Designing an antibody against a DUF2147 domain-containing protein

Target, a DUF2147 domain-containing protein from Hyphomicrobiales: MATPRLAIASISLAFLAVASPARADSIDGKWCSEDGRRIVIDGAMGLWGQAGLRLTGEYLRYTYLFAMPAGEPEAGQRVEMRFRRADQRIAVKIGDGEPKLWQKCPPEVS

Starting Fv (heavy chain HC and light chain LC, each numbered sequentially): VH: EVQLQQSGPVLVKPGASVKISCKASGYIFLLYATHWVRQSNGKSLEWIGRIEPLDGETSYKHNFKDKASLTVDKSSSTAYMELHSLTSEDSAVYYCAREGFDYWGQGTTLTVSS VL: QAVVTQESALTTSPGETVTLTCRSSTGAGLKGYYVNWVQEKPDHLFTGLIAGTFTRVPGVPARFSGSLIGDKAALTITGAQTEDEAIYFCALDDGPHAVFGGGTKLTVL

Computed backbone of the complex, before any changes:
Amino acid sequence: MATPRLAIASISLAFLAVASPARADSIDGKWCSEDGRRIVIDGAMGLWGQAGLRLTGEYLRYTYLFAMPAGEPEAGQRVEMRFRRADQRIAVKIGDGEPKLWQKCPPEVS
Amino acid sequence: EVQLQQSGPVLVKPGASVKISCKASGYIFLLYATHWVRQSNGKSLEWIGRIEPLDGETSYKHNFKDKASLTVDKSSSTAYMELHSLTSEDSAVYYCAREGFDYWGQGTTLTVSS
Amino acid sequence: QAVVTQESALTTSPGETVTLTCRSSTGAGLKGYYVNWVQEKPDHLFTGLIAGTFTRVPGVPARFSGSLIGDKAALTITGAQTEDEAIYFCALDDGPHAVFGGGTKLTVL
Repeated sequence: MATPRLAIASISLAFLAVASPARADSIDGKWCSEDGRRIVIDGAMGLWGQAGLRLTGEYLRYTYLFAMPAGEPEAGQRVEMRFRRADQRIAVKIGDGEPKLWQKCPPEVS
Repeated sequence: EVQLQQSGPVLVKPGASVKISCKASGYIFLLYATHWVRQSNGKSLEWIGRIEPLDGETSYKHNFKDKASLTVDKSSSTAYMELHSLTSEDSAVYYCAREGFDYWGQGTTLTVSS
Repeated sequence: QAVVTQESALTTSPGETVTLTCRSSTGAGLKGYYVNWVQEKPDHLFTGLIAGTFTRVPGVPARFSGSLIGDKAALTITGAQTEDEAIYFCALDDGPHAVFGGGTKLTVL
């Protein structure tokens, strides 16, 4: 494991320096689940649901981590999202639940 | 701590099939693709394919499409590679690696000998 | 399918900065690819150094960095140490598929 090489203390500069460039594939975007949930991710900022409830997540280029907002059955539980480059979908794990795939939100239909 | 633990070395005769396992721990297995790579004669790395554990989606290098079959067992966080119709040219060390190639298994030596 | 080219061997000394490169044969160069850097030490010990072209894997010393220089991806070791003597591979990853370079043997004397 590469961890022992580090002496554990070298988190600071590497961690900050590797904020993923927005110029490549990333988890940024509008994501929709089959059951009608949605999130907009723009770096660390997230907008949850239809109302766009603002949240701040732990953002890396392919991952986004946050606590489920109040008003949801899973409120307070850890949500972990990861972007899949191969098919441009995200895998979403809420709490201890089985992960599910979300896709780009469809365009609005009038 | 992320770990990928592979099954032990295998010695088989030409024409056989084998199944190599790769048990993941220390991360959410279903969120990361698992890749398979081989190293022959001590130097070059050859990418074989990948599998997405969540839905079983796979991609293979063209020349491995009929040689390798990738599967997972979600409940045990284990990826598998089955290799078919083995010849001596398939003798190599086979590795699993997590998406991004950041963490690797310890390798499984396959020897195909008459 | 891309052919990935790396220097076959490089020699450096402790304390020196050394840069390893990784180039694709495609006309579009590295467009559409992320470049991952992997270290092989004796007895088939593989560890990731850089994922997604730029991102240092947690636990990897800060002397390792990933970048783009022209049409090449680069792994730079700033202040090489004797334990950095190893073989270094790059892997190009376009999402569905990956391909490895031939590896660079780095000697630190």

All structures and effects on binding described here were computed, not measured.

1. HC L54M, in CDR-H2, was predicted to impair binding. Leucine had packed against target A91, P99 and L101; methionine kept these and added K100. The contacts did not explain the loss, though a flexible, unbranched chain may have fitted this largely nonpolar patch less snugly. Leucine stayed.

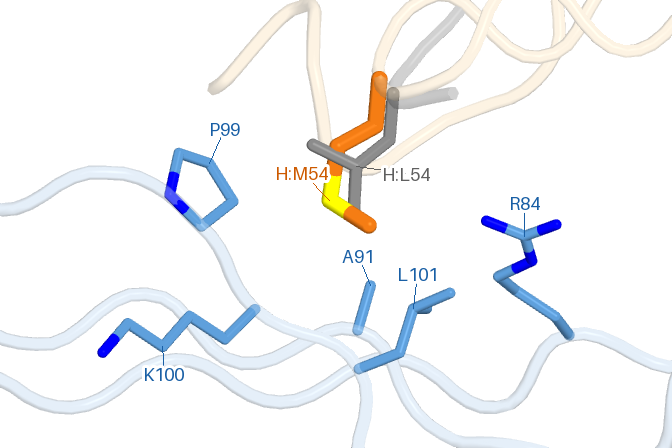
HC L54M beside target A91, P99, K100 and L101, with the old side chain gray, the new one orange and target residues blue. Dashes in these pictures mark polar contacts in a single prediction; the text goes by what most predictions agree on, which may be fewer bonds.

2. With LC G52K, in CDR-L2, predicted binding was much weaker. The glycine backbone had hydrogen-bonded to target R61, whereas the variant could not be placed reliably. Lysine probably crowded the site and brought positive charge near the arginine. Glycine was kept.

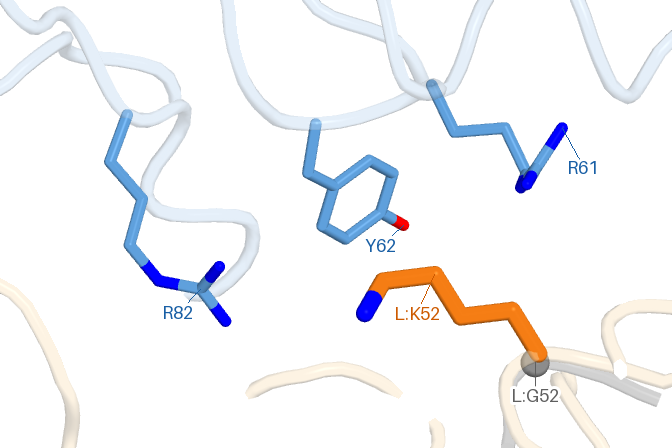
LC G52K with target R61, Y62 and R82.

3. HC E52D, in CDR-H2, gave a predicted loss. Both acids packed against target R84 and formed a salt bridge with it, so the contacts offered no clear cause. The shorter side chain may have covered the arginine less well, and it was not adopted.

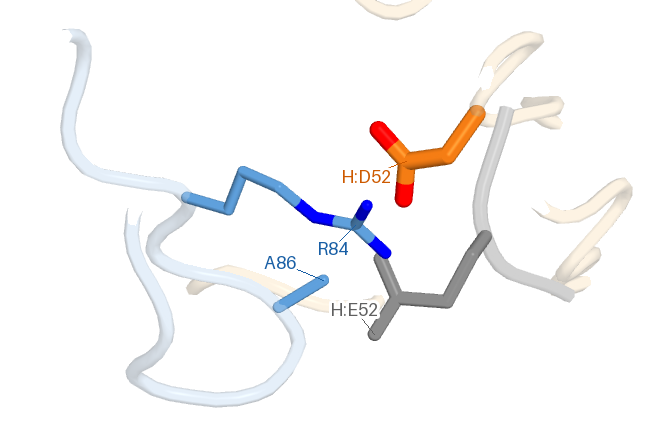
HC E52D near target R84 and A86.

4. HC D55W, also in CDR-H2, was predicted to be highly damaging and was discarded. Aspartate had formed salt bridges with target R84 and R89 and touched L101, despite lying near the like-charged D87. Tryptophan yielded no dependable model of the complex, plausibly because it removed the charge that paired with those arginines.

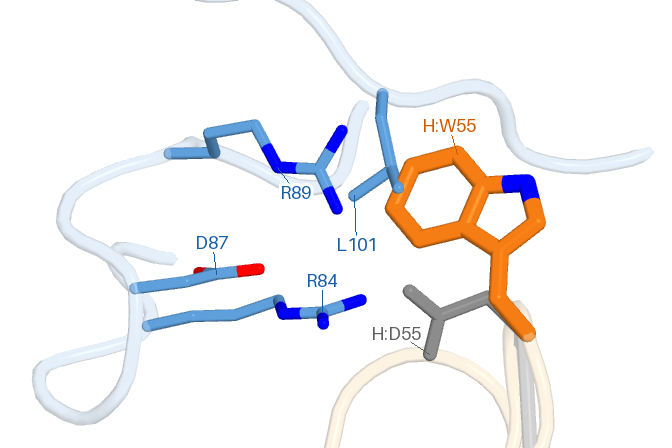
HC D55W superimposed on the earlier design's pose, with target R84, D87, R89 and L101.

5. LC T55D, in CDR-L2, was predicted to improve binding and became the running best. Threonine had made no lasting contact, while aspartate formed a salt bridge with target R61. The new charge pair apparently outweighed the loss of the LC G52 backbone hydrogen bond to that arginine.

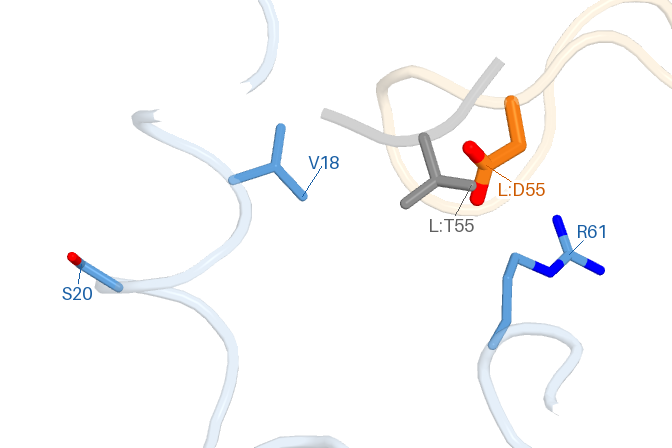
LC T55D with target V18, S20 and R61.

6. HC L54V produced a large predicted loss and was dropped. Valine still met target P99 and L101 but no longer reached A91. Elsewhere, HC E52 lost its salt bridge to target R84, while HC K74 gained one to target E98. Valine was probably too small to seat the loop well.

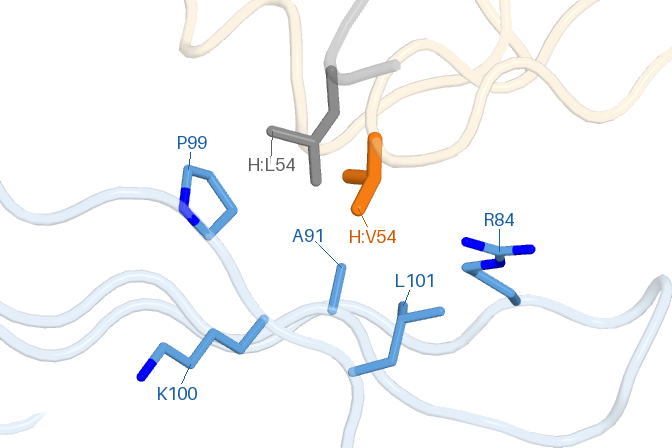
HC L54V with target R84, A91, P99, K100 and L101.

7. For HC D55N, predicted binding was far weaker, and aspartate remained. Its salt bridges to target R84 and R89 gave way to an uncertain binding arrangement. Asparagine is nearly the same size but uncharged, which pointed to charge as the requirement here.

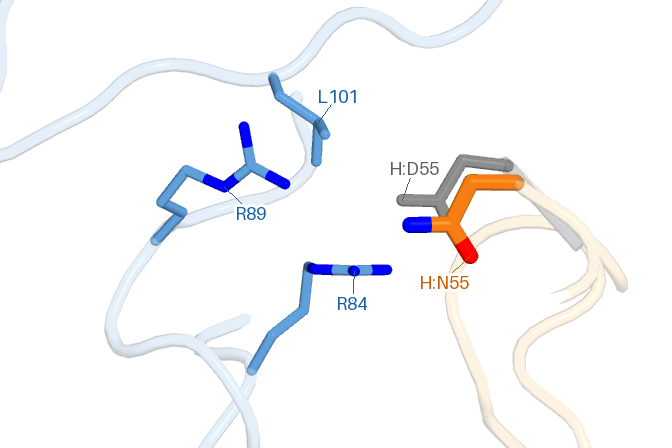
HC D55N beside target R84, R89 and L101.

8. HC E52Y was predicted to be advantageous and joined LC T55D in the running best. Tyrosine gave up the salt bridge to target R84 but packed against R84 and A86 and hydrogen-bonded to the A86 backbone. HC E57 lost both its salt bridge to R84 and its unfavorable proximity to target D87, and HC L31 lost a backbone hydrogen bond to target R82. With the aspartate result, this suggested that reach and packing mattered more here than charge.

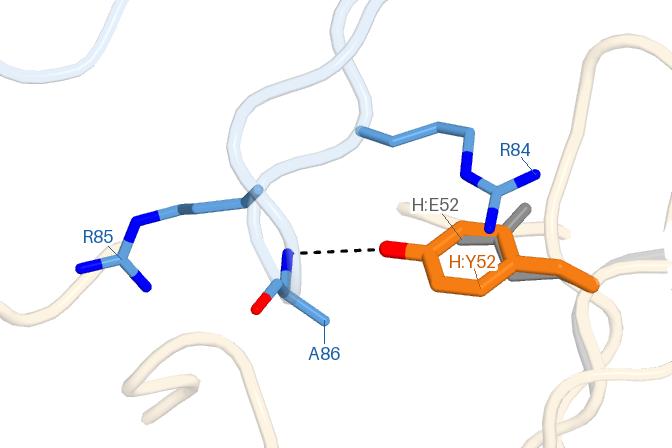
HC E52Y with target R84, R85 and A86.

9. HC D55S was predicted to be strongly deleterious and was rejected. Serine could not replace the salt bridges to target R84 and R89, and no convincing complex emerged. Large, similar-sized and small uncharged residues had now fared alike, supporting a need for negative charge.

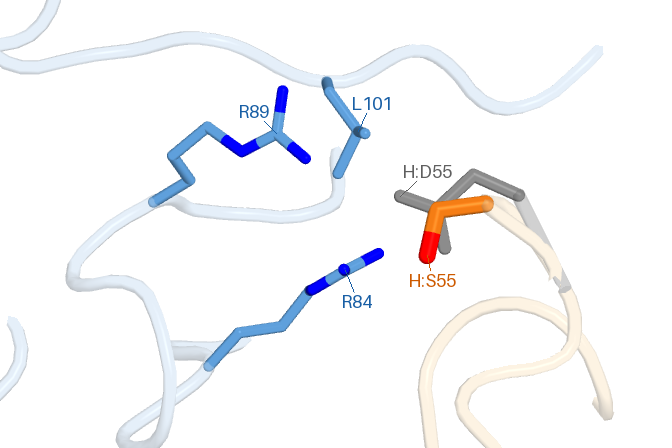
HC D55S overlaid on the earlier design's pose, with target R84, R89 and L101.

10. HC L54I was predicted to be neutral, so leucine stayed. In the running best, leucine now lay against target P99, K100 and L101, and isoleucine did the same, although HC Y52 lost its hydrogen bond to target A86. Across the replacements here, a branched side chain of leucine's size seemed to fit best.

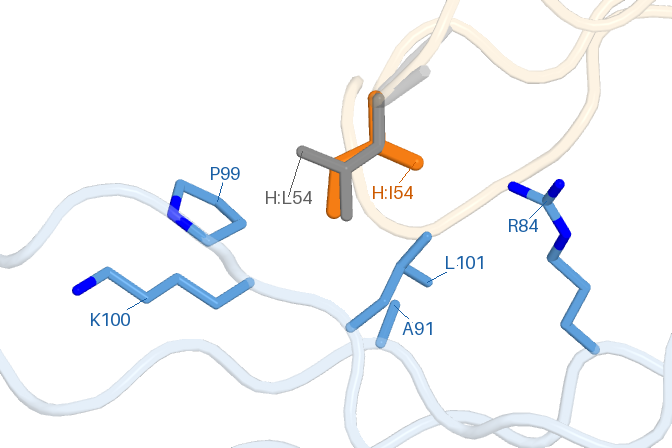
HC L54I with target R84, A91, P99, K100 and L101.

11. HC Y32D, in CDR-H1, left predicted binding about the same and was not kept. Packing against target R82 became a salt bridge, and the antibody shifted. HC Y52 gained a hydrogen bond to the target R85 backbone and LC D55 met target L60, but HC E99 lost its R82 salt bridge and LC Y34 left target Y62. The arginine seemed merely to have exchanged acidic partners.

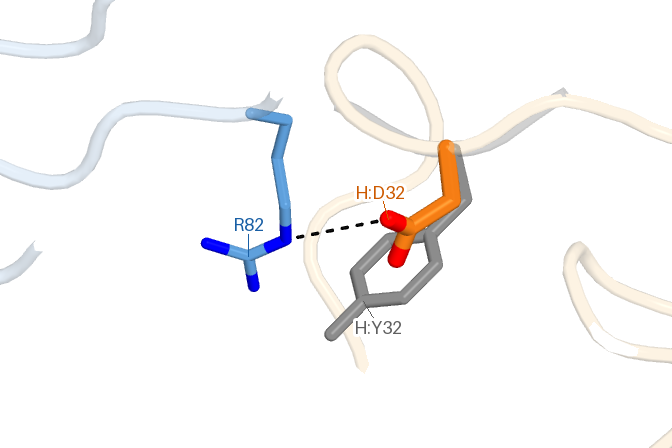
HC Y32D at target R82, with the old binder laid onto the new pose.

12. HC E99Q, in CDR-H3, was predicted to be tolerated, without displacing the running best. Glutamine traded the salt bridge with target R82 for packing against it and a hydrogen bond to the target F83 backbone. HC Y32 also gained a hydrogen bond to R82, and HC L31 reached target V92. These additions may have offset the missing charge.

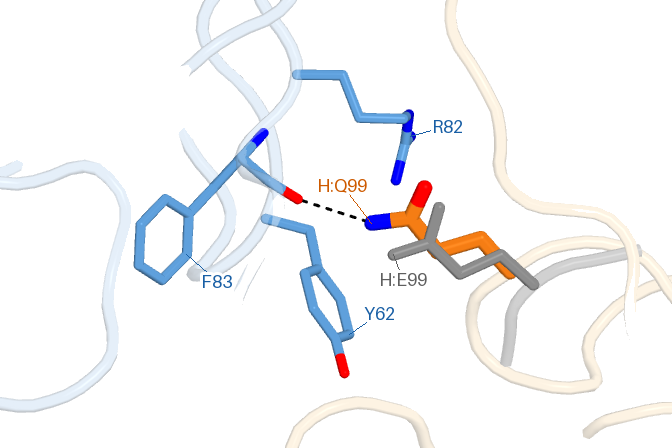
HC E99Q with target Y62, R82 and F83.

13. HC L31G, in CDR-H1, was predicted to impair binding severely. Leucine had rested on the target's strands at E80, A91 and K93; with glycine, the antibody's placement was unreliable. Lost nonpolar packing and a looser loop were both plausible causes. Leucine was retained.

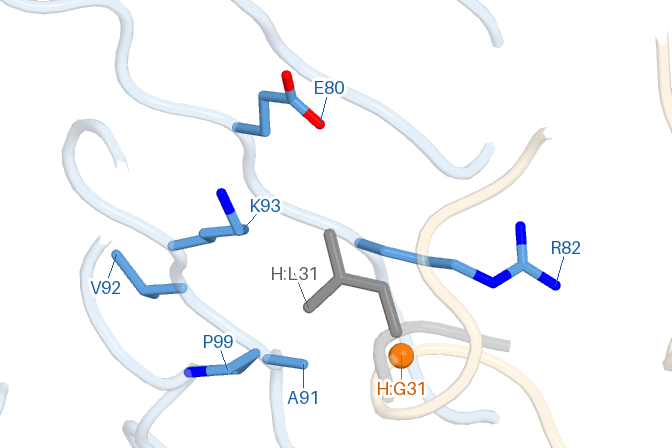
HC L31G with target E80, R82, A91, V92, K93 and P99.

14. HC E99D brought a predicted gain and entered the running best. Like glutamate, aspartate formed a salt bridge with target R82. HC L31 added packing on target V92 and HC Y32 hydrogen-bonded to target E80, while LC D93 lost a backbone hydrogen bond to target R85. The shorter acid may have let CDR-H1 settle better while preserving the charge pair.

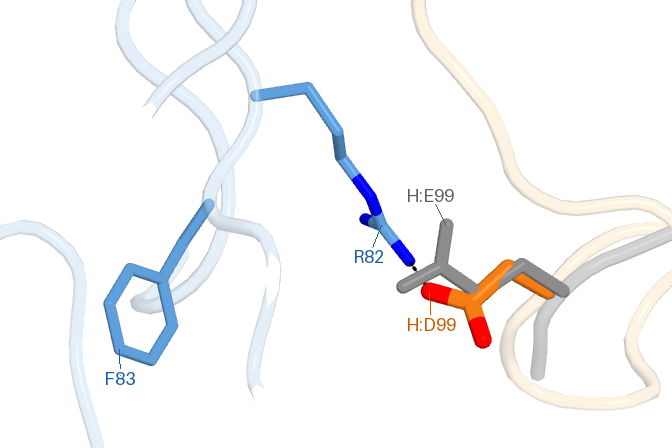
HC E99D beside target R82 and F83.

15. LC G95I, in CDR-L3, was predicted to be neutral and was not carried forward. Glycine had only grazed target R85 and A86, whereas isoleucine packed against them. LC D93 gained packing and a salt bridge with R85, and LC D55 met target L60. Why these extra contacts brought no benefit was unclear.

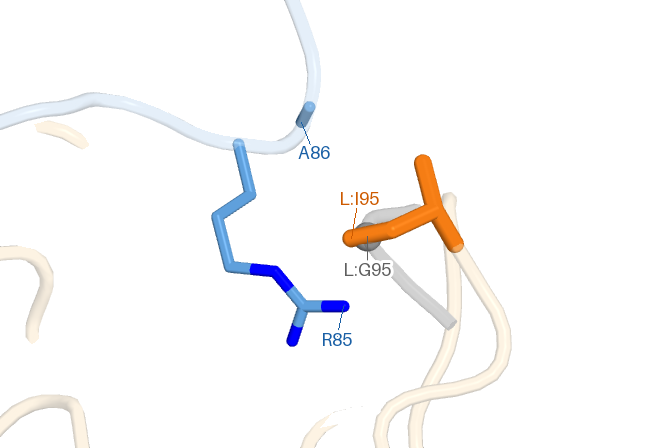
LC G95I with target R85 and A86.

16. With LC D55E, predicted binding was essentially unchanged, and aspartate stayed. By now it only brushed target L60, R61 and Y62, and glutamate likewise skimmed L60 and R61. LC D93 regained its backbone hydrogen bond to target R85, while HC L31 lost contact with target P99. Side-chain length probably mattered little at so loose a contact.

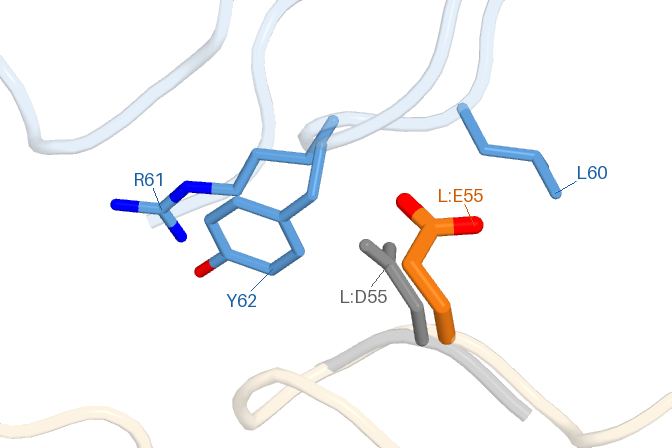
LC D55E near target L60, R61 and Y62.

The best design overall carried LC T55D, HC E52Y and HC E99D. Its predicted binding was much stronger than that of the starting antibody, and its interface was modelled with confidence.

Final sequence: VH: EVQLQQSGPVLVKPGASVKISCKASGYIFLLYATHWVRQSNGKSLEWIGRIYPLDGETSYKHNFKDKASLTVDKSSSTAYMELHSLTSEDSAVYYCARDGFDYWGQGTTLTVSS VL: QAVVTQESALTTSPGETVTLTCRSSTGAGLKGYYVNWVQEKPDHLFTGLIAGTFDRVPGVPARFSGSLIGDKAALTITGAQTEDEAIYFCALDDGPHAVFGGGTKLTVL

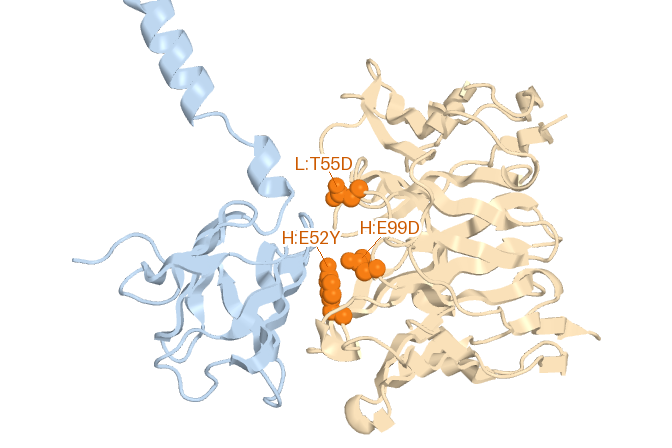
The final complex, with the target pale blue, the binder pale orange and side chains that differ from the start as orange spheres.

On this target, the predictions favored acids placed selectively against arginines: HC D55 facing target R84 and R89, and a short acid at HC 99 facing R82. An acid at LC 55, near target R61, also gave a predicted gain, although its salt bridge did not persist in the final model. At HC 52, tyrosine lying along target R84 and A86 was preferred to either acid.

The predictions also favored nonpolar packing, with leucine at HC 31 over the target's strands around A91, and leucine or isoleucine at HC 54 against target P99 to L101. On the light chain, G32 and Y34 contacted target R85, and G52 ended up hydrogen-bonded through its backbone to target Y62; of these, only G52 was varied.

The changes to avoid, by prediction, were removing the charge at HC 55, stripping the side chain from HC 31, using valine or methionine at HC 54, shortening the acid at HC 52, and placing lysine at LC 52.